The starting design is an antibody Fv directed at the mycoredoxin Mrx1 from the Terrabacteria group. The structures and the effects on binding described here all come from computer prediction, with nothing measured.

Target sequence: MTNAALTMYTTSWCGYCFRLKTALKAQGIAYDEVDIEQDSAAADFVSSVNGGNRTVPTVKFADGSTMTNPSASEVKAKLTG

Starting design: VH: QVQLVQSGGGLVKPGGSLRLSCAASGFTFSSYEMSWIRQAPGKGLEWVSDISQDGSITEYADFVKGRLTISRDNVKNSMYLHMNSLRVEDTAVYYCARGSLFPGVWGQGTLVTVSA VL: EIVMTQSPGTLSLSPGETATLSCRASQMLIDGLVAWYQQRRGQAPRLLIYGASKRWTDTPDRFRGSGSGTDFILTISRLEPEDFAVYYCQYTFDEELTFGQGTKLEIK

Backbone model:
């Protein structure tokens, strides 16, 4: 566990995840990463917020809200808003 | 052995419709994001759309939103581009490719000609 | 919107020479999201370089990517006949891919 303001749910073969991670790192935004292929509880959570789909990337914020496949700008706006 | 084979192109009048198909073999299709890229005659490459592994996320270039729809069938190992309300400027060779970020395996291309 | 401008438009060289192809962005880029493609006449594009400088599978080591920020370079050493083709740089940002307009490398 870390003190990151958000958690990103990913898989190892996710290009959209790589794009978001790279953009967030370039902006200095920290996040915890959870690979849902290695964590069934995380996969179930992702499914529960995506209408039954294990859609990645999914980002969870400290307030419990989520965004599915957000841009880095959308994530930053949420964190600063 | 990794292969993408395309079909479904042709000549159509403005306002018409086509469905392009891309059949995959030699790899686990459902593990990869997929893309469409086009190239007008004598012109450069232009990204059109991509789709997530399970089809739940789709992305489109602004110039095609509302007219083109990407889809995939992971049972048939196939991806499709459903094209509606076609315009003359949509005339191009359309390539399917494996990957969304850095498309790395490409089909042979399918020509779509939109002409009155 | 990011515009990728490639130069020169056409480069005429002989086999054995070294080609230097430039790609300039309208704003600072994230290097890890830059790629280069080759397209031989009548063929589909082929990924050569990703992450600005990493060679893709089966890309010969005579192909080298370099640069950062707004200026990216593809260098092709010891040109072979099959290297005379069109080259595209590519950048991925947010939910869009953008290609440069291409540089045609032709035999002198």
């Amino acid at each position: 566990m870390t003190n990151a303001a958000l958690t990103m749910y990913t898989t190892s073969w996710c290009g959209y995840c790589f794009r978001l991670k790279t953009a967030l790192k370039a902006q200095g935004i920290a996040y915890d990463e959870v690979d849902i292929e290695q964590d069934s509880a995380a996969a179930d959570f992702v499914s529960s917020v995506n209408g039954g789909n294990r859609t990645v990337p999914t980002v969870k914020f400290a307030d419990g809200s989520t965004m599915t496949n957000p841009s880095a700008s959308e994530v930053k706006a949420k964190l600063t808003g | 052995q990794v292969q993408l084979v395309q079909s479904g192109g042709g000549l159509v009048k403005p306002g018409g419709s086509l469905r392009l198909s891309c059949a995959a073999s030699g790899f686990t299709f459902s593990s990869y994001e997929m893309s469409w890229i086009r190239q007008a005659p004598g012109k450069g490459l232009e990204w059109v759309s991509d789709i997530s592994q399970d089809g739940s996320i789709t992305e489109y270039a602004d110039f095609v939103k509302g007219r083109l729809t990407i889809s995939r069938d992971n049972v048939k190992n196939s991806m499709y581009l459903h094209m509606n309300s076609l315009r003359v400027e949509d005339t191009a060779v359309y390539y399917c490719a494996r990957g969304s970020l850095f498309p790395g395996v490409w089909g042979q291309g399918t020509l779509v000609t939109v002409s009155a | 919107e990011i515009v990728m401008t490639q130069s020169p438009g056409t480069l005429s060289l002989s086999p054995g020479e070294t080609a230097t192809l430039s790609c300039r962005a309208s704003q600072m880029l994230i290097d890890g999201l830059v790629a280069w493609y080759q397209q031989r006449r009548g063929q589909a594009p082929r990924l050569l370089i990703y992450g600005a400088s990493k060679r893709w599978t089966d890309t010969p080591d005579r192909f080298r990517g370099s640069g950062s920020g707004t200026d990216f370079i593809l260098t092709i050493s010891r040109l072979e006949p099959e290297d005379f083709a069109v080259y595209y740089c590519q950048y991925t940002f947010d939910e869009e891919l953008t290609f440069g307009q291409g540089t045609k490398l032709e035999i002198k």

Residues are numbered sequentially along each chain, without an antibody numbering scheme. Antibody residues are labelled heavy or light.

The Fv sits over the target helix that carries Gly15, Tyr16, Phe18 and Arg19. Heavy Glu33, in CDR-H1, hydrogen bonds to the backbone of target Gly15 and Tyr16. CDR-H2 wraps around target Tyr16 with heavy Asp50, Ile51, Ser52, Ile57 and Glu59. It also reaches target Thr55 and Asn69 in nearby loops, and heavy Glu59 forms a salt bridge with target Arg19. From CDR-H3, heavy Ser100 touches target Tyr16 and heavy Leu101 rests against target Phe18. Light Ile30 and Leu33 lie further along the helix, around target Thr22, while the backbone of light Asp94 hydrogen bonds to target Arg19.

## Variant 1: heavy F102Y

The replacement F102Y adds a hydroxyl to heavy Phe102, a CDR-H3 residue with no lasting contact with the target. It is predicted to boost binding, and the variant becomes the best design so far.

Heavy Tyr102 makes no lasting contact either, but the Fv shifts on the target. Heavy Gln53 gains hydrogen bonds to the backbone of target Arg54 and Val56, and heavy Ser100 to that of target Gly15. Heavy Asp50 and Ile51 give up contacts with target Tyr16, and heavy Ser56 loses its bond to target Thr55. The benefit is probably indirect, arising from the new seating.

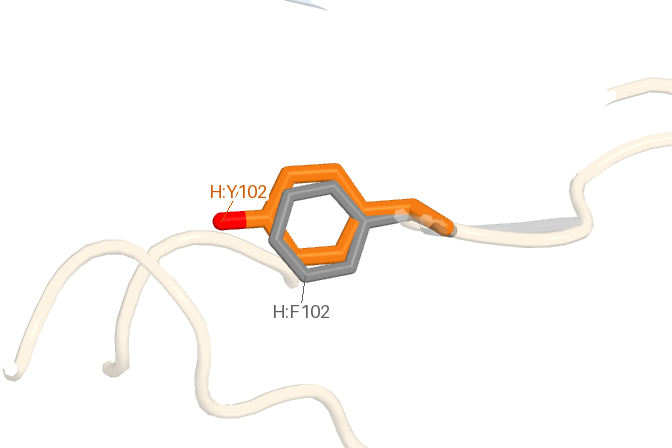
Heavy F102Y with the old binder laid onto the new pose, the old side chain gray and the new one orange; target residues, blue in the close-ups, are too distant to be drawn here. Each close-up shows one of several predicted models, with close polar atoms joined by dashes; some don't hold up in repeat predictions, and the text doesn't count them.

## Variant 2: heavy S31D

In CDR-H1, S31D puts an acid in place of heavy Ser31, which only grazes target Trp13. The predicted effect is positive, so this replacement is carried forward along with heavy F102Y.

Heavy Asp31 makes a glancing contact with target Arg54. No salt bridge appears, but attraction between opposite charges acts over a distance and may account for the gain.

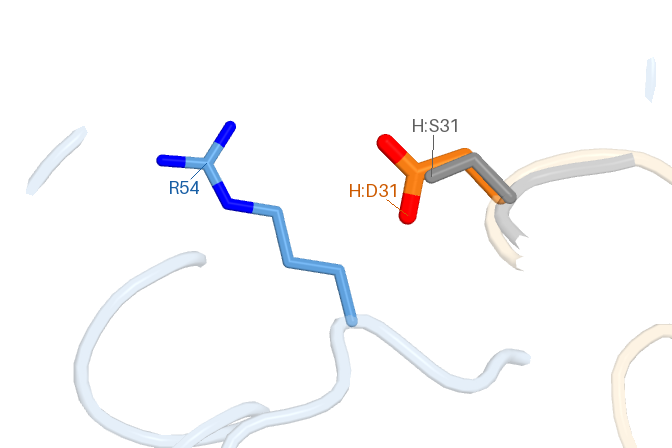
Heavy S31D, shown with target Arg54.

## Variant 3: heavy S100R

Heavy Ser100, in CDR-H3, hydrogen bonds to the backbone of target Gly15, and S100R makes it long and positively charged. This is predicted to diminish binding sharply, and the serine stays.

Heavy Arg100 lies against target Gly15 and Tyr16, but it lacks the hydrogen bond and brings its charge close to target Arg19. Heavy Asp50 loses its salt bridge to that arginine and its backbone bond to target Tyr16, and heavy Ile57 parts from target Asn69. Heavy Glu59 takes up a salt bridge to target Arg19, and heavy Asp31 moves against target Arg54. Repulsion and crowding near the centre of the site probably outweigh these gains.

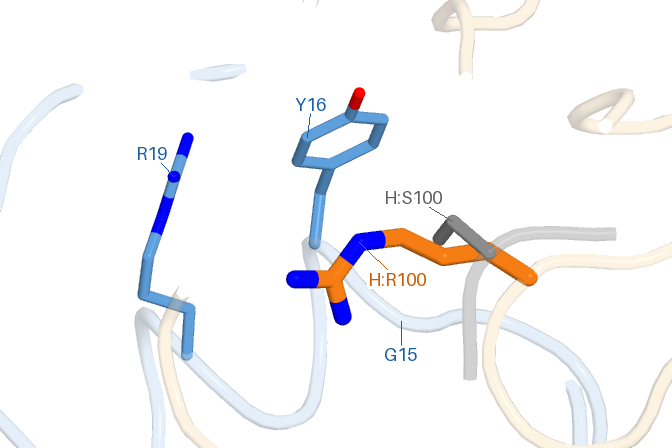
Heavy S100R beside target Gly15, Tyr16 and Arg19.

## Variant 4: light E96H

E96H exchanges light Glu96, a CDR-L3 residue that holds no regular contact with the target, for histidine. Predicted binding is essentially unchanged, and the replacement is not kept.

Light His96 does not engage the target either. The negative charge at this position seems to contribute little, even with target Arg19 in the vicinity.

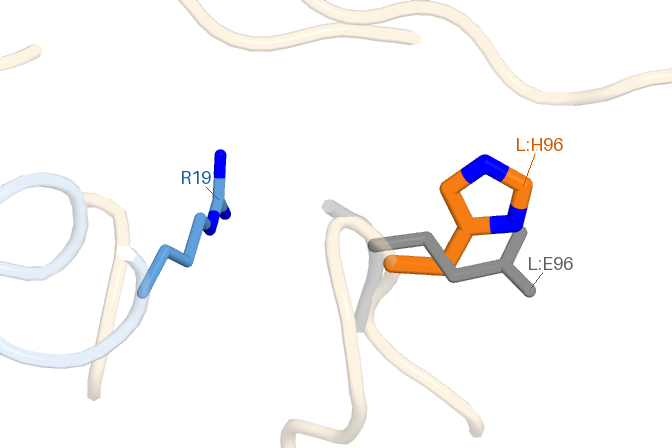
Light E96H, with target Arg19 drawn.

## Variant 5: heavy D50H

Heavy Asp50, in CDR-H2, touches target Tyr16, hydrogen bonds to it through side chain and backbone, and forms a salt bridge with target Arg19. Here D50H substitutes a larger, mostly neutral ring. The predicted effect is negative, and the aspartate is retained.

Heavy His50 keeps the bonds to target Tyr16 and meets target Arg19 with a hydrogen bond in place of the salt bridge. Heavy Glu33, Ile51 and Ser100 gain contacts. Meanwhile heavy Gln53 loses its bond to target Arg54, heavy Glu59 leaves target Tyr16, and heavy Leu101 leaves target Cys14. A neutral hydrogen bond is likely a poor substitute for the charge pair, though the rearrangement may also contribute.

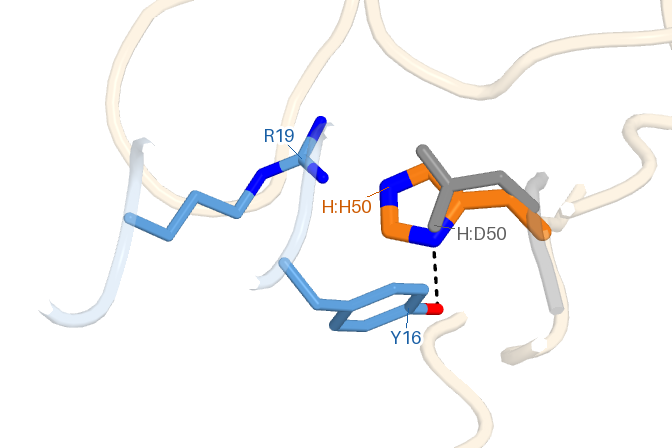
Heavy D50H next to target Tyr16 and Arg19.

## Variant 6: light D94Y

The replacement D94Y introduces an aromatic ring at light Asp94, whose backbone hydrogen bonds to target Arg19 from CDR-L3. It makes no appreciable difference to predicted binding and is set aside.

Light Tyr94 preserves the backbone bond and adds a contact with target Thr22. A main-chain bond can survive a change of side chain, which may explain the tolerance, and the extra contact apparently adds little.

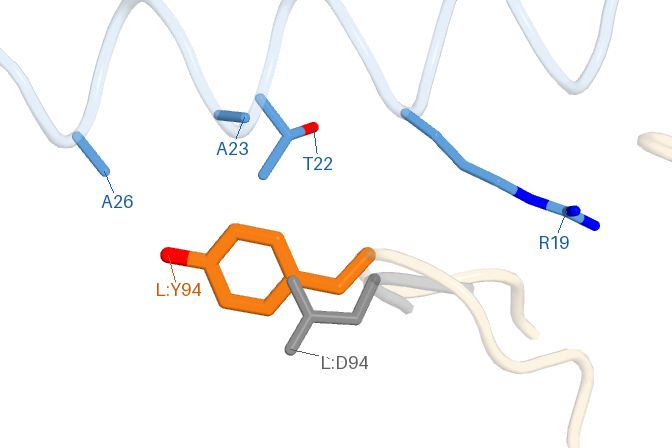
Light D94Y with target Arg19, Thr22, Ala23 and Ala26.

## Variant 7: heavy D31Y

D31Y revisits CDR-H1, putting tyrosine where heavy Asp31 brushes target Arg54. The predicted effect is strongly negative, so the aspartate remains.

Heavy Tyr31 finds no stable partner. Heavy Gln53 loses its bond to the backbone of target Arg54 and heavy Leu101 its contact with target Cys14, while the backbone of heavy Ile51 regains a bond to target Tyr16. Aspartate outperforms both serine and tyrosine here, which suggests that a small, negative side chain suits the neighbourhood of target Arg54. The direct contact is too slight to explain the size of the drop by itself.

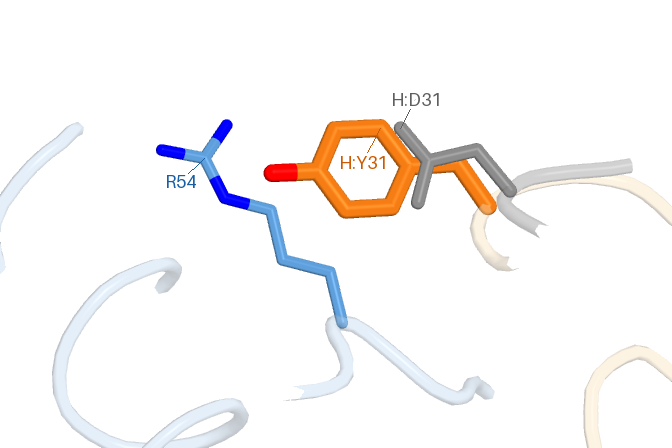
Heavy D31Y, shown with target Arg54.

## Variant 8: heavy S52N

Heavy Ser52 sits against target Tyr16 in CDR-H2, and S52N enlarges it to an amide. The replacement is predicted to diminish binding and is not adopted.

Heavy Asn52 still touches target Tyr16, but its neighbour, heavy Gln53, loses the hydrogen bond to the backbone of target Arg54. Space is probably tight here, so that even modest extra bulk disturbs the loop.

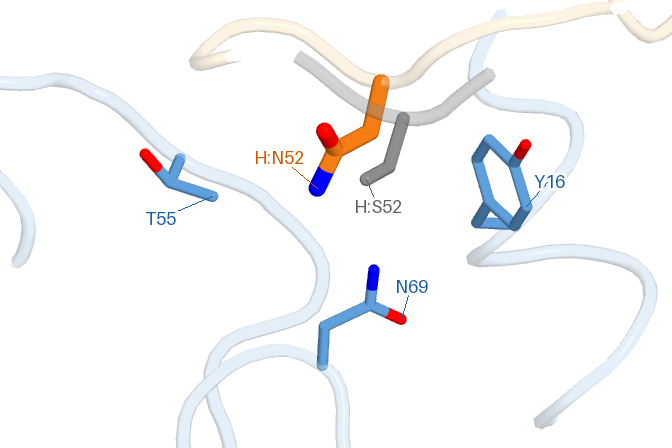
Heavy S52N among target Tyr16, Thr55 and Asn69.

## Variant 9: heavy E33F

E33F places phenylalanine at heavy Glu33, the CDR-H1 residue that touches target Cys14 and Tyr16 and hydrogen bonds to the backbone of target Gly15 and Tyr16. Predicted binding falls steeply, and the glutamate is kept.

The Fv can no longer be placed reliably on the target, so new contacts cannot be described. The first turn of a helix exposes backbone NH groups and a partial positive charge, both well suited to a carboxylate. Phenylalanine can satisfy neither, which is a likely cause of the loss.

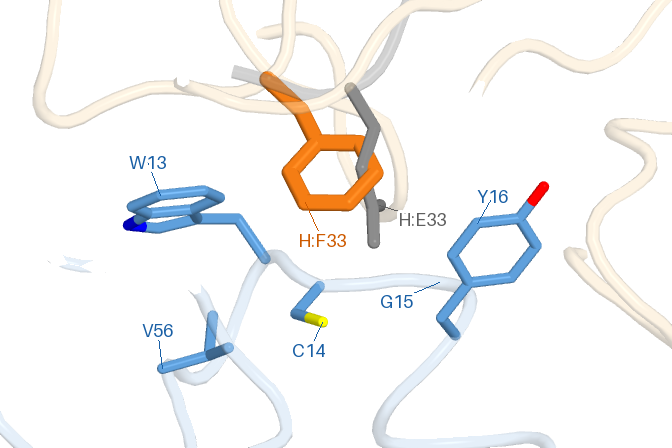
Heavy E33F with target Trp13, Cys14, Gly15, Tyr16 and Val56.

## Variant 10: heavy L101N

From CDR-H3, heavy Leu101 nestles against target Trp13, Cys14 and Phe18; L101N makes it polar at a similar size. This is predicted to diminish binding greatly, leaving the best design so far as it is.

The modelled arrangement of the complex is too uncertain to interpret. The leucine covers a largely hydrophobic patch, where an amide would probably have to shed its water without finding good hydrogen bond partners.

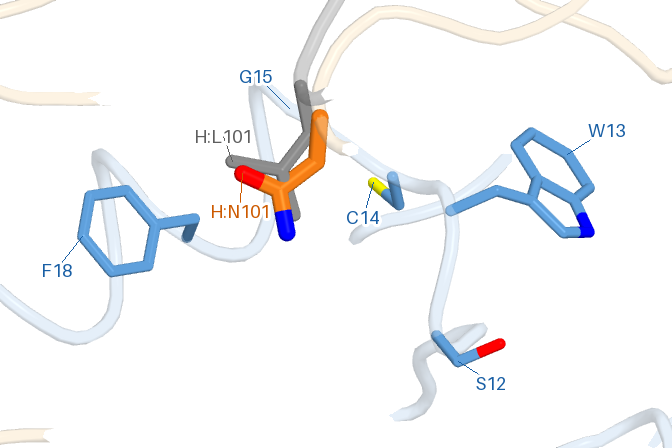
Heavy L101N with target Ser12, Trp13, Cys14, Gly15 and Phe18.

## Variant 11: light Y91S

Y91S removes the ring of light Tyr91, a CDR-L3 residue in marginal contact with target Phe18. The predicted effect is neutral, and the tyrosine stays.

Light Ser91 does not reach the target, while light Asp31 comes to rest against target Phe18. Either the original contact matters little or the new one makes up for it.

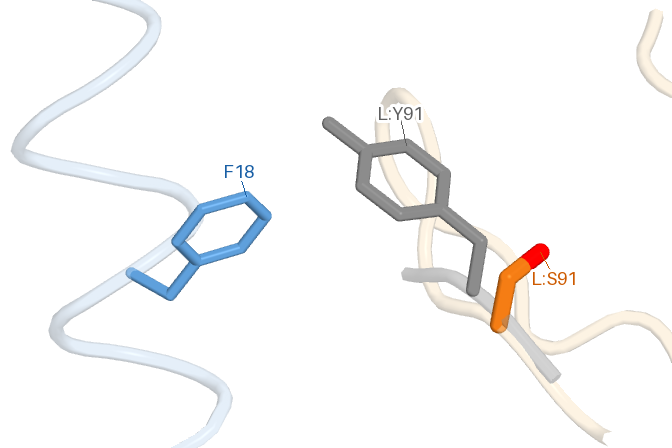
Light Y91S near target Phe18.

## Variant 12: light E96P

Light Glu96, which has no persistent partner on the target, becomes proline in E96P, restricting the backbone of CDR-L3. Predicted binding stays about level, and the replacement is not carried forward.

Light Pro96 also stays clear of the target, and light Thr92 loses its contact with target Phe18. With glutamate, histidine and proline faring alike, this position appears to have little influence on the interface.

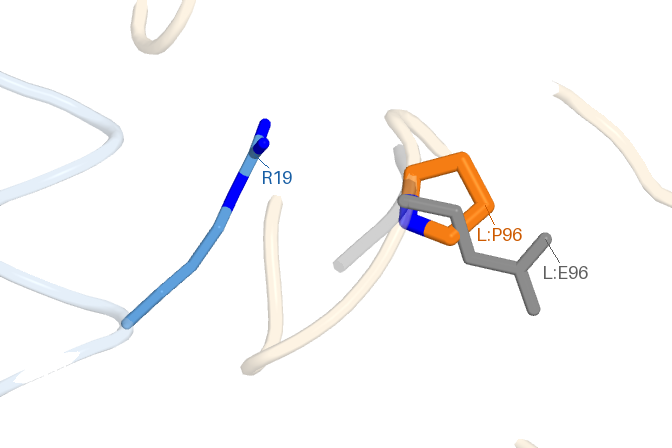
Light E96P, with target Arg19 drawn.

## Variant 13: heavy E59T

E59T shortens and neutralises heavy Glu59 in CDR-H2, which in the best design so far leans on target Tyr16. Binding is predicted to be much the same, so the glutamate remains.

Heavy Thr59 hydrogen bonds to target Tyr16, and that bond plausibly offsets the lost packing. The salt bridge from heavy Glu59 to target Arg19 in the starting design is already absent at this stage, which may be why the charge can be spared.

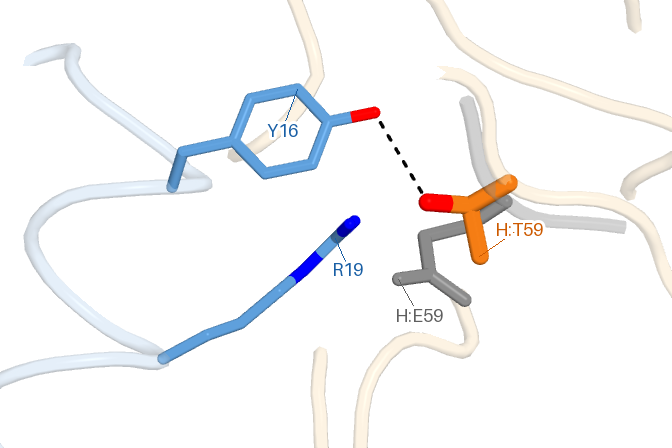
Heavy E59T beside target Tyr16 and Arg19.

## Variant 14: heavy E33P

With E33P, proline takes the place of heavy Glu33, which touches target Cys14 and Tyr16 and bonds to the backbone of target Gly15 and Tyr16. The predicted effect is heavily negative, and the variant is dropped.

The prediction gives no trustworthy position for the Fv. Proline may distort CDR-H1, but it also shares with phenylalanine an inability to accept hydrogen bonds through its side chain. Losing the carboxylate at the start of the target helix is the simplest explanation for both results.

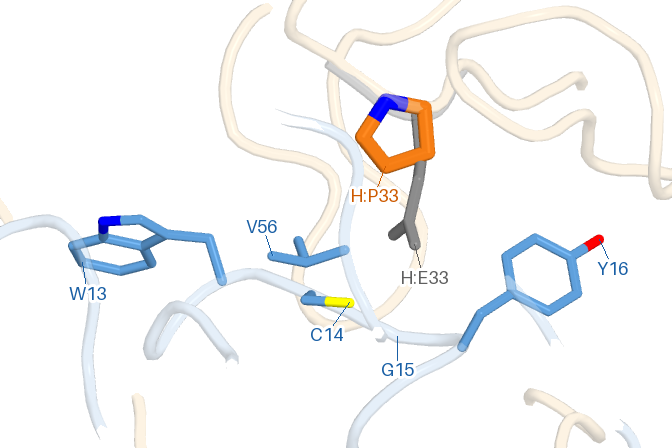
Heavy E33P laid onto the earlier design's pose, with target Trp13, Cys14, Gly15, Tyr16 and Val56.

## Variant 15: heavy S52K

S52K puts a long, basic side chain at heavy Ser52, next to target Tyr16. It is predicted to diminish binding severely, and the serine is retained.

How this variant would sit on the target is unresolved. Asparagine costs something at this position and the longer lysine costs much more, a trend consistent with limited room. The added charge may contribute as well.

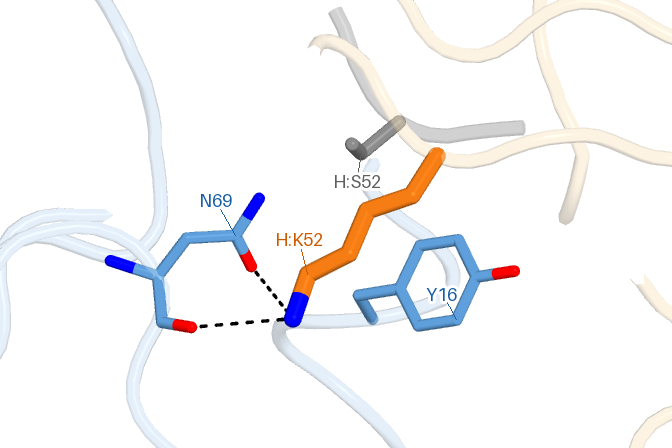
Heavy S52K with target Tyr16 and Asn69.

## Variant 16: light D31S

In CDR-L1, D31S removes the charge of light Asp31, which has no consistent contact with the target in the best design so far. Predicted binding hardly moves, and the replacement is not taken up.

Light Ser31 likewise stays out of contact, so there seems to be little to gain or lose in this exchange.

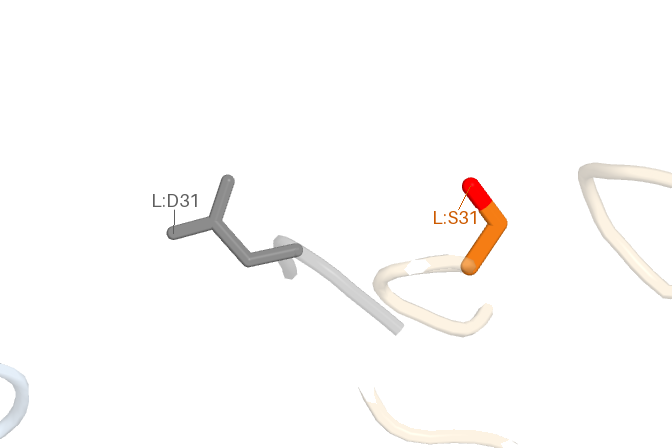
Light D31S with the old binder laid onto the new pose and no target residue close enough to be drawn.

## Variant 17: heavy I57R

Heavy Ile57, in CDR-H2, lies against target Tyr16 and Asn69, and I57R makes it longer and positively charged. This is predicted to boost binding substantially, and the variant becomes the best design so far.

Heavy Arg57 keeps both contacts and extends to target Ser71. It also hydrogen bonds to the backbone of target Asn69 and forms a salt bridge with target Glu74. Elsewhere, heavy Ser56 gains a hydrogen bond to target Asn69, and target Arg19 is met by heavy Glu59 and the backbone of light Glu95. Arginine probably suits this spot because its hydrocarbon stem preserves the packing while its tip reaches polar partners that isoleucine cannot use.

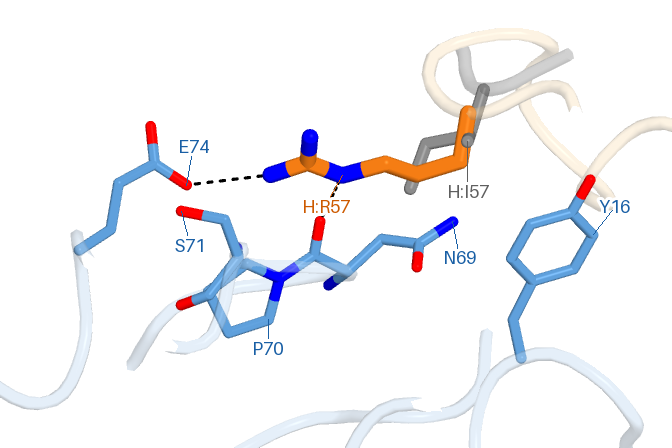
Heavy I57R with target Tyr16, Asn69, Pro70, Ser71 and Glu74.

## The final design

The best design overall carries heavy F102Y, S31D and I57R, with the light chain unchanged. It is predicted to bind far better than the starting design, and its interface is modelled with confidence.

Final design: VH: QVQLVQSGGGLVKPGGSLRLSCAASGFTFSDYEMSWIRQAPGKGLEWVSDISQDGSRTEYADFVKGRLTISRDNVKNSMYLHMNSLRVEDTAVYYCARGSLYPGVWGQGTLVTVSA VL: EIVMTQSPGTLSLSPGETATLSCRASQMLIDGLVAWYQQRRGQAPRLLIYGASKRWTDTPDRFRGSGSGTDFILTISRLEPEDFAVYYCQYTFDEELTFGQGTKLEIK

In this complex, target Trp13 is contacted by heavy Leu101 and Tyr102 and by light Tyr50 and Trp56. Light Asp31 and Thr92 rest against target Phe18.

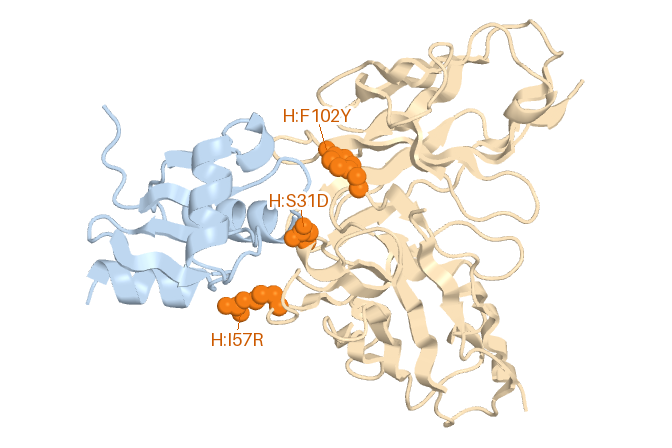
The whole final complex, with the target pale blue, the binder pale orange and the side chains that differ from the start as orange spheres.

## What this target wants from a binder

The predictions favor an interface carried by the heavy chain and centred on target Tyr16. They call for glutamate at heavy 33 to meet the backbone of target Gly15 and Tyr16, and a hydrophobic residue such as leucine at heavy 101 beside target Trp13 and Cys14. Small serines suit heavy 52 and 100, and tyrosine at heavy 102 seems to help the overall seating.

Charge is favored where it complements the target: aspartate at heavy 50 for target Arg19, aspartate at heavy 31 near target Arg54, and arginine at heavy 57 for target Glu74 and the backbone of target Asn69. The bond from heavy Gln53 to the backbone of target Arg54 also looks worth preserving, since each variant seen to lose it is predicted to bind less well.

The predictions argue against removing the acids at heavy 33 and 50, making heavy 101 polar, adding bulk at heavy 31 or 52, or bringing a positive charge toward target Arg19 from heavy 100. Heavy 59 and light 31, 91, 94 and 96 tolerate the replacements tried, but offer no predicted gain from them.